Interviewer: This site on the transcriptional regulator MraZ from Acidobacteriota mixes exposed hydrophobic side chains with charged ones. How does a minibinder cover the greasy parts without burying a charge unpaired?

The target is: MATRLRGHAEARIDEKGRLKMPSVFKKNLESTYGSTLFVTALTDEYLQIYPVQVWEEIEARVNALGTMNPLKRKFLTRANRCGAEVEMDGQGRVSIKPTQRGQVGIAQDVVLIGCTDHIEMWPSEKITALDGEDDFTAEDFMTLGI

The starting binder is: SISEEELQQLIEILILILLMRGIPVSGTTRESYARFLERNPEKVIRLYRKEVESEEDFRRFMRMMRKFLRENS

In silico complex, binder last:
Amino acid sequence: MATRLRGHAEARIDEKGRLKMPSVFKKNLESTYGSTLFVTALTDEYLQIYPVQVWEEIEARVNALGTMNPLKRKFLTRANRCGAEVEMDGQGRVSIKPTQRGQVGIAQDVVLIGCTDHIEMWPSEKITALDGEDDFTAEDFMTLGI
Amino acid sequence: SISEEELQQLIEILILILLMRGIPVSGTTRESYARFLERNPEKVIRLYRKEVESEEDFRRFMRMMRKFLRENS
């Protein structure tokens, strides 16, 4: 089983719009997946950073859903309008487009959160707003069987 | 009563809600999705309301959800 992305790290986006991937995540990405990533904004709160292989599996599952699902077109359109395939370089730098940063309110300081098979990139100010009634609980995960 | 096609549509809406929230869905069964809908209808309705833009699509979702909940009450 591949090593799962876990934990968190503070990071910063430089003046050229590049994130320096923290070494713990860089090592996991390189050893398990490779350097090709898909960065997108599925919500207005944070960016998702997927290994491209993981994103391709999500795309395949969404494309298999019925055409009567009103969220299907929104998901695919938003993911591709907001998203970009990007290469992490040998020093672990990842370009984050200005439009992606603007969409979720990222200026300079971010927190990266490992989420098993992808990374969430949050503006540092927003990380304290995680506990709302819309969040999924441990009981919810037990009901879903995950 | 809710049809199999309608139930599948509700489940697929839930799948997209989960994916939008970054929640892995591999390994979850059809029965587990249905159980979640039955136990957490208000959460699913709130999350769908935030994402759906069409009032017609929301009303159709609510009709299917009411059929599902009535059948399982």
């Amino acid at each position: 089983m591949a090593t799962r992305l876990r934990g968190h790290a503070e990071a910063r986006i430089d003046e050229k719009g590049r994130l320096k991937m923290p070494s713990v995540f860089k090592k996991n990405l390189e050893s398990t997946y490779g350097s090709t990533l898909f960065v997108t904004a599925l919500t207005d709160e944070y960016l998702q950073i997927y290994p491209v292989q993981v994103w391709e599996e999500i795309e395949a599952r969404v494309n298999a859903l019925g055409t009567m699902n009103p969220l299907k077109r929104k998901f695919l359109t938003r993911a591709n309008r907001c998203g970009a395939e990007v290469e992490m370089d040998g020093q672990g730098r990842v370009s984050i487009k200005p439009t992606q940063r603007g969409q979720v309110g990222i200026a300079q300081d971010v927190v990266l959160i490992g989420c098993t098979d992808h990374i969430e990139m949050w503006p540092s100010e927003k990380i304290t707003a995680l506990d709302g009634e819309d969040d999924f609980t441990a009981e919810d995960f037990m009901t879903l069987g995950i | 009563s809710i049809s199999e096609e309608e139930l599948q549509q509700l489940i697929e809406i839930l799948i997209l809600i989960l994916l939008m929230r970054g929640i892995p869905v591999s390994g979850t069964t059809r029965e587990s999705y249905a159980r979640f809908l039955e136990r957490n209808p208000e959460k699913v309705i709130r999350l769908y309301r935030k994402e759906v833009e069409s009032e017609e699509d929301f009303r159709r979702f609510m009709r299917m959800m009411r059929k599902f909940l009535r059948e399982n009450s």

Designer: It begins with its first helix against target L71 and F75, and polar contacts around the edges. All structures and binding outcomes here are computed, not measured.

Interviewer: Take the binder substitutions M20F+E38L. What do the original residues touch?

Designer: M20, in the first helix, rests on target F75, while E38, in the second, has no lasting contact. Predicted affinity is higher, so this candidate becomes the reference. F20 reaches target L71 and K74 as well as F75, and L38 makes no stable contact. The ring probably covers more hydrophobic surface, though the pair leaves its share uncertain.

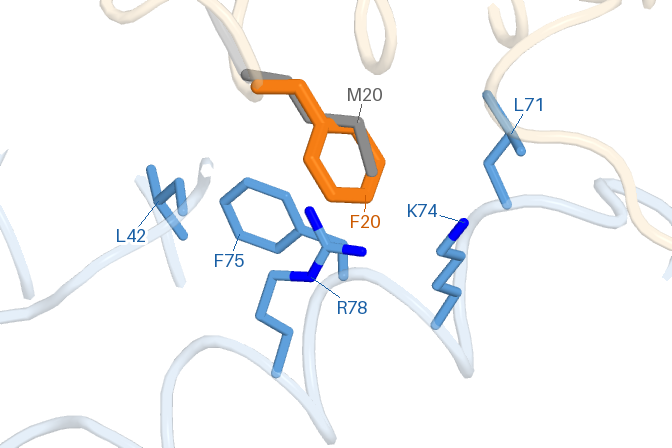
M20F is shown with target L71, K74 and F75, with the old side chain gray, the new one orange and target residues blue. Only one of the repeated predictions is pictured each time, with dashes for its possible hydrogen bonds; the description keeps to bonds found in a majority of the models.

Interviewer: What about I13S+G22Y?

Designer: I13, in the first helix, meets target P70. G22, in the following loop, hydrogen-bonds through its backbone to target H118. The candidate ranks far lower, with no reliable binding arrangement. Serine may give up hydrophobic contact, or tyrosine may crowd the loop.

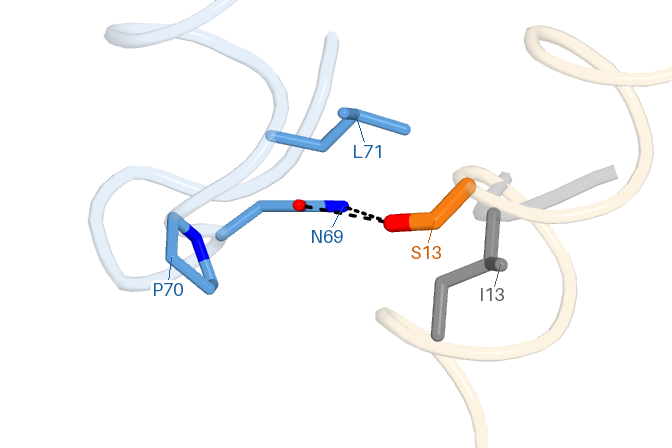
I13S is shown near target N69, P70 and L71.

Interviewer: And L16V alone?

Designer: L16 lies in the first helix, touching target V62, L65, N69, L71, K72 and F75. The substitution is predicted to be beneficial and joins the reference. V16 keeps only target L71 and F75, and binder V25 loses target R61. The shorter side chain may let the helix settle more comfortably, so touching more residues need not mean fitting better.

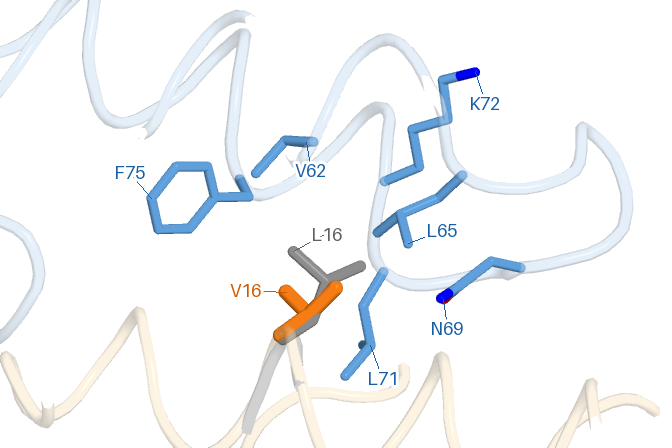
L16V is shown among target V62, L65, L71 and F75.

Interviewer: How does T28A+V52F fare?

Designer: Loop residue T28 contacts target L144 and hydrogen-bonds to its backbone, while V52 grazes target P70 and L71. The pair is predicted to diminish binding sharply, and no dependable pose emerges. Alanine cannot make that side-chain bond, and phenylalanine may be too bulky; either could be responsible.

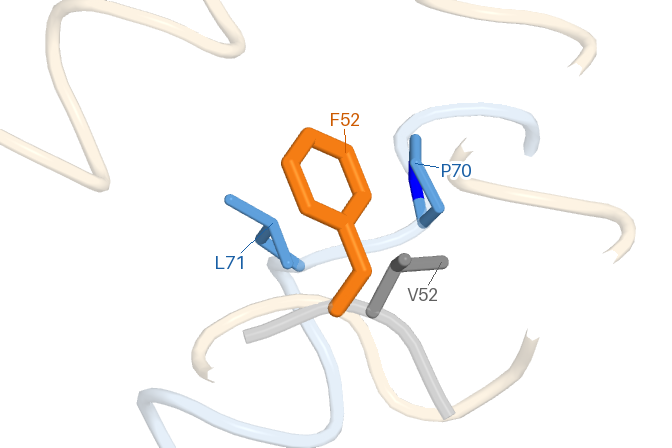
V52F is shown beside target P70 and L71.

Interviewer: Suppose two positions become aspartate, in F20D+E51D.

Designer: In the reference, F20 sits against target L42, K74 and F75. E51, in the third helix, touches target L71 and forms a salt bridge and a backbone hydrogen bond with target K74. Predicted affinity is much lower, and the binder's placement is uncertain. D20 would bring charge into a hydrophobic patch, while the shorter D51 might fall short of the lysine.

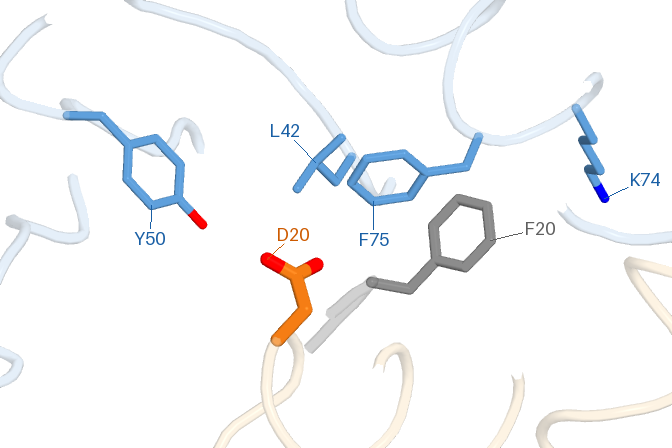
F20D is shown near target L42, K74 and F75, with the variant overlaid on the earlier pose.

Interviewer: What happens with V16M+S32V?

Designer: V16 contacts target L71 and F75, and S32, in the second helix, contacts target L144. By the score, this candidate is far inferior. V32 retains its contact, and M16 adds target V62, L65 and K72, but binder I13 loses target P70. Methionine resembles the earlier leucine, suggesting that longer side chains hinder seating here, although S32V may contribute.

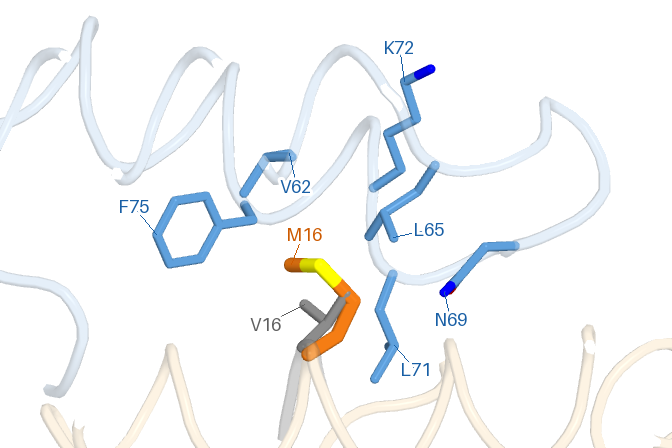
V16M is shown among target V62, L65, L71, K72 and F75.

Interviewer: Consider F20Y+G22E.

Designer: F20 lies on target L42, K74 and F75, and G22 only skims target Y50 and H118 in this reference. The combination is predicted to be strongly deleterious, with no trustworthy pose. Tyrosine could bury an unpaired hydroxyl, and glutamate adds bulk and charge where there was no side chain.

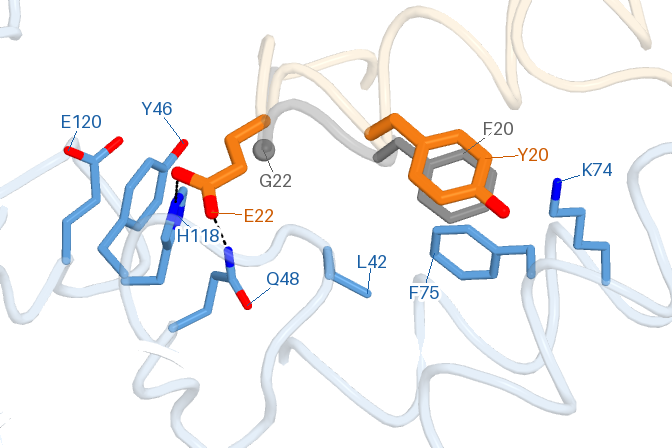
F20Y+G22E is shown with target L42, K74, F75 and H118.

Interviewer: Where does E12P+I15V land?

Designer: Both are in the first helix. E12 touches target L65 and hydrogen-bonds with target G66 and N69, while I15 brushes target R61. The candidate ranks much lower. V15 rests on target R61, but P12 keeps only target L65, and binder I13 loses target P70. Proline lacks both the carboxylate and a backbone NH, so lost bonds and a distorted helix are plausible causes.

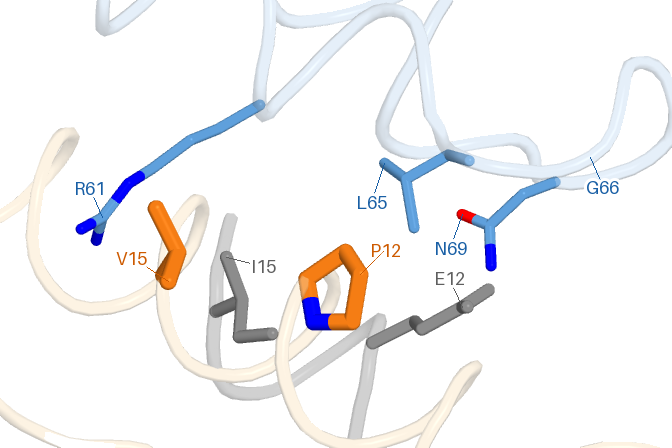
E12P+I15V is shown with target R61, L65, G66 and N69.

Interviewer: And I15V+L19E?

Designer: I15 has that light contact with target R61, and L19, in the same helix, nestles against target I58 and F75. Predicted affinity is far lower. V15 has no persistent partner, and E19 merely grazes target L42 and F75. A carboxylate probably suits this nonpolar surface poorly, but I15V appears in both this candidate and the previous one and cannot be cleared.

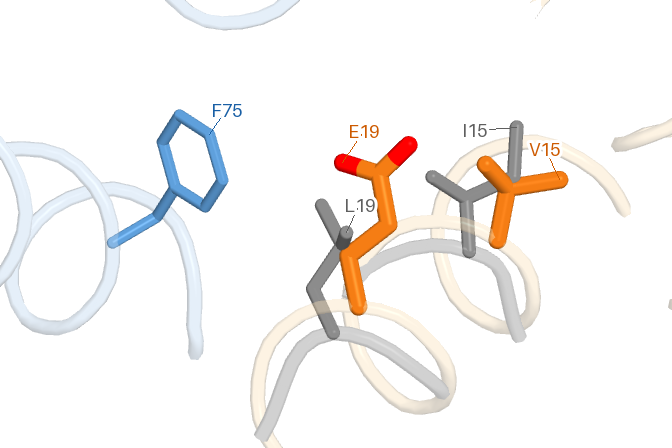
L19E+I15V is shown near target F75, with the old binder overlaid on the new pose.

Interviewer: What do the predictions say about E12R+V25A?

Designer: E12 makes its hydrogen bonds to target G66 and N69, and loop residue V25 lightly touches target R61. This pair is predicted to diminish binding greatly. The binder shifts, with R12 against target A64 and L65, and A25 just reaching target D117 and H118. As with proline, the hydrogen bonds at position 12 disappear, which suggests they help position the helix, though neither substitution there comes alone.

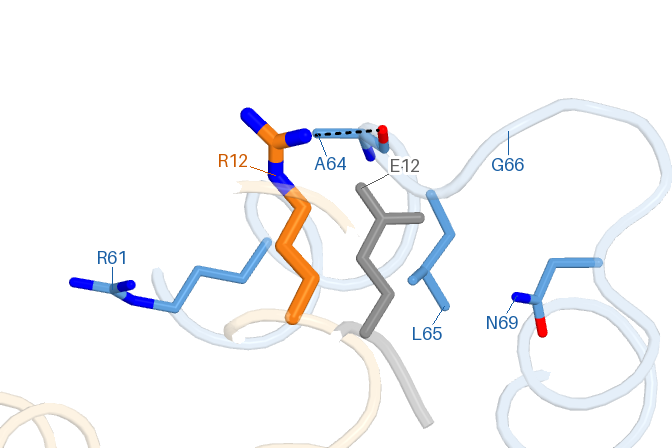
E12R is shown near target A64, L65, G66 and N69.

Interviewer: How about Y33F+K50R?

Designer: Binder Y33, in the second helix, hydrogen-bonds to target R61 and touches target L144. K50, in the third, has only a glancing contact with target K74. The pair is predicted to be neutral, so the reference stands. F33 keeps target L144 but loses the hydrogen bond, while R50 gains a salt bridge to target D134. These may offset each other, or both may matter little.

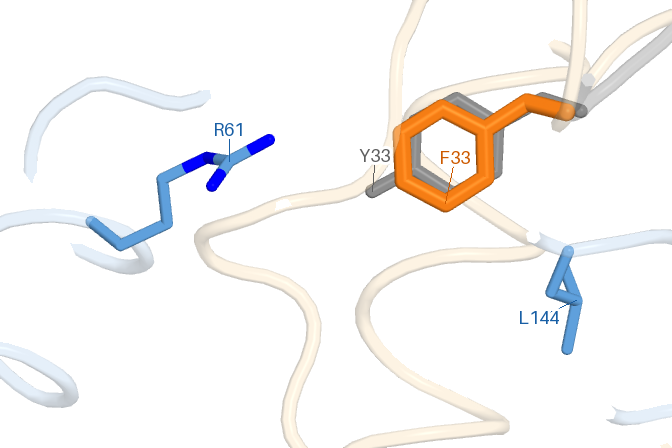
Y33F is shown with target R61 and L144.

Interviewer: What does R60L do?

Designer: R60, in the fourth helix, hydrogen-bonds to the backbone of target M68. Predicted affinity is essentially unchanged, and the substitution is not retained. L60 has no regular target contact. The lost bond is probably worth little because water can take its place.

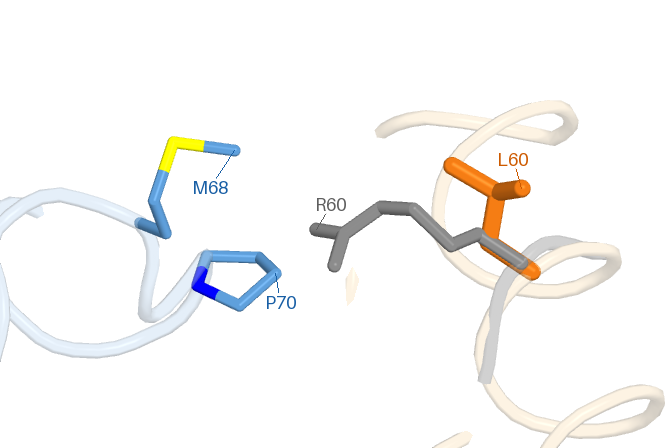
R60L is shown near target M68 and P70.

Interviewer: And R21K+R46K?

Designer: R21, late in the first helix, leans on target F136, while R46, in the third, has no consistent partner in this reference. The candidate ranks about level and is set aside. K21 keeps target F136 and adds a salt bridge to target D135, and K46 remains unengaged. Both preserve positive charge, and the new bridge may barely repay the cost of displacing water.

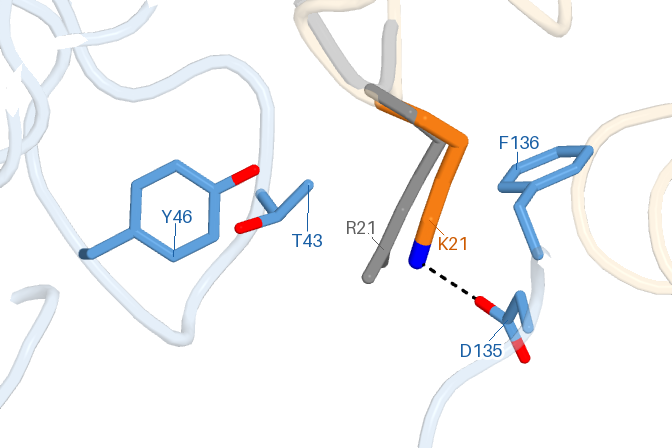
R21K is shown with target Y46, D135 and F136.

Interviewer: Take R21A+R30P.

Designer: R21 contacts target F136, and R30, near the start of the second helix, makes no sustained contact. The pair is predicted to boost binding and becomes the reference. A21 just brushes target Y46, while P30 lies against target R61. Binder I17, P24 and V25 gain target L71, T116 and I58 respectively, as some contacts with target F136 and L144 disappear. Proline often suits a helix's first turn, and removing two arginines may ease the approach to target R61, but their contributions cannot be separated.

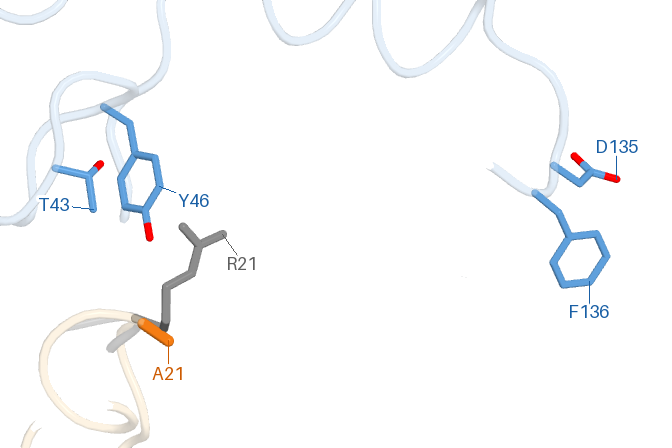
R21A is shown near target T43, Y46, D135 and F136.

Interviewer: What about I23F+P24M, in the loop?

Designer: I23 skims target H118, and P24 sits on target T116. The result is markedly inferior by the score. The pose moves: F23 meets target F136 and F141, M24 grazes target D117, H118 and I146, and binder V25 loses target I58 and its backbone bond to target D117. Added bulk and the loss of proline's rigidity may pull the loop out of register.

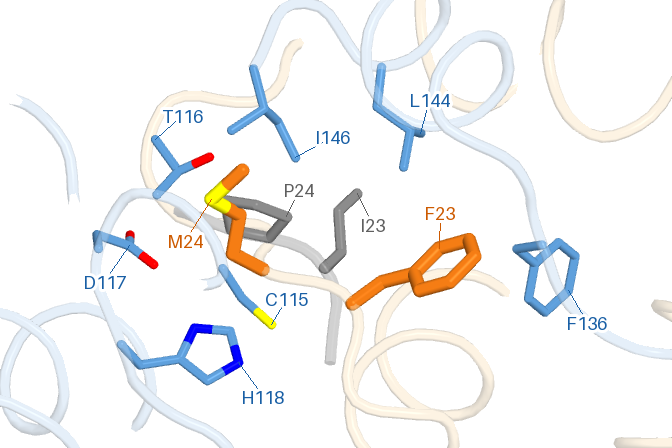
I23F+P24M is shown with target T116, D117, H118 and F136.

Interviewer: And G22M by itself?

Designer: The G22 backbone hydrogen-bonds to target H118 in the current reference. The substitution is predicted to be severely deleterious, leaving no credible pose. Since tyrosine and glutamate here also accompany large drops, the loop likely needs glycine's small size or its unusual backbone angles.

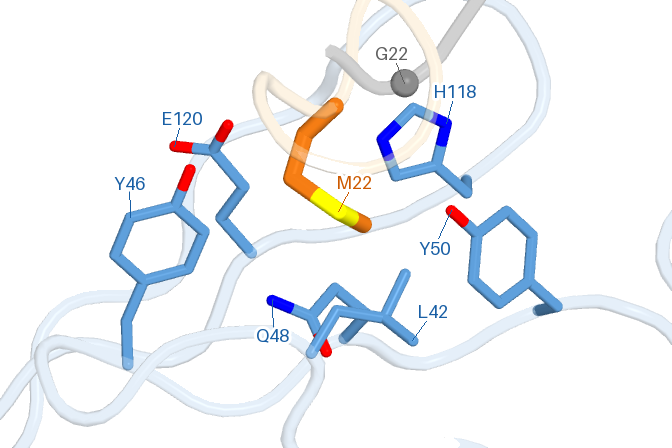
G22M is shown among target Y46, Q48, Y50 and H118.

Interviewer: Which design is best overall?

Designer: The one carrying L16V+M20F+R21A+R30P+E38L, which is predicted to bind far better than the start and has a confidently modelled interface.

Its sequence is: SISEEELQQLIEILIVILLFAGIPVSGTTPESYARFLLRNPEKVIRLYRKEVESEEDFRRFMRMMRKFLRENS

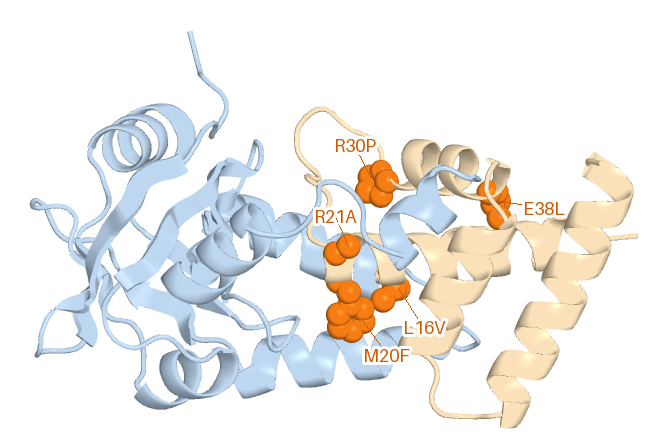
The final complex shows the target in pale blue and the binder in pale orange, with side chains that differ from the start as orange spheres.

Interviewer: So what does this target want from a binder?

Designer: The predictions favor a closely fitted hydrophobic helix face around target L71 and F75, with compact valine at binder position 16, leucine at 19 and phenylalanine at 20, supported by I13 and I17. On the polar side, they favor keeping binder E12 for target G66 and N69, and binder E51 for target K74. The loop appears to need glycine at 22, with P24, V25 and S26 following target T116 and D117, while binder P30 and E31 meet target R61.

They disfavor longer side chains at 16, charge at 19 or 20, a side chain at 22, and extra bulk at 23 and 24, although much of that evidence comes from paired substitutions. Peripheral polar contacts, such as that of binder R60, appear to matter little.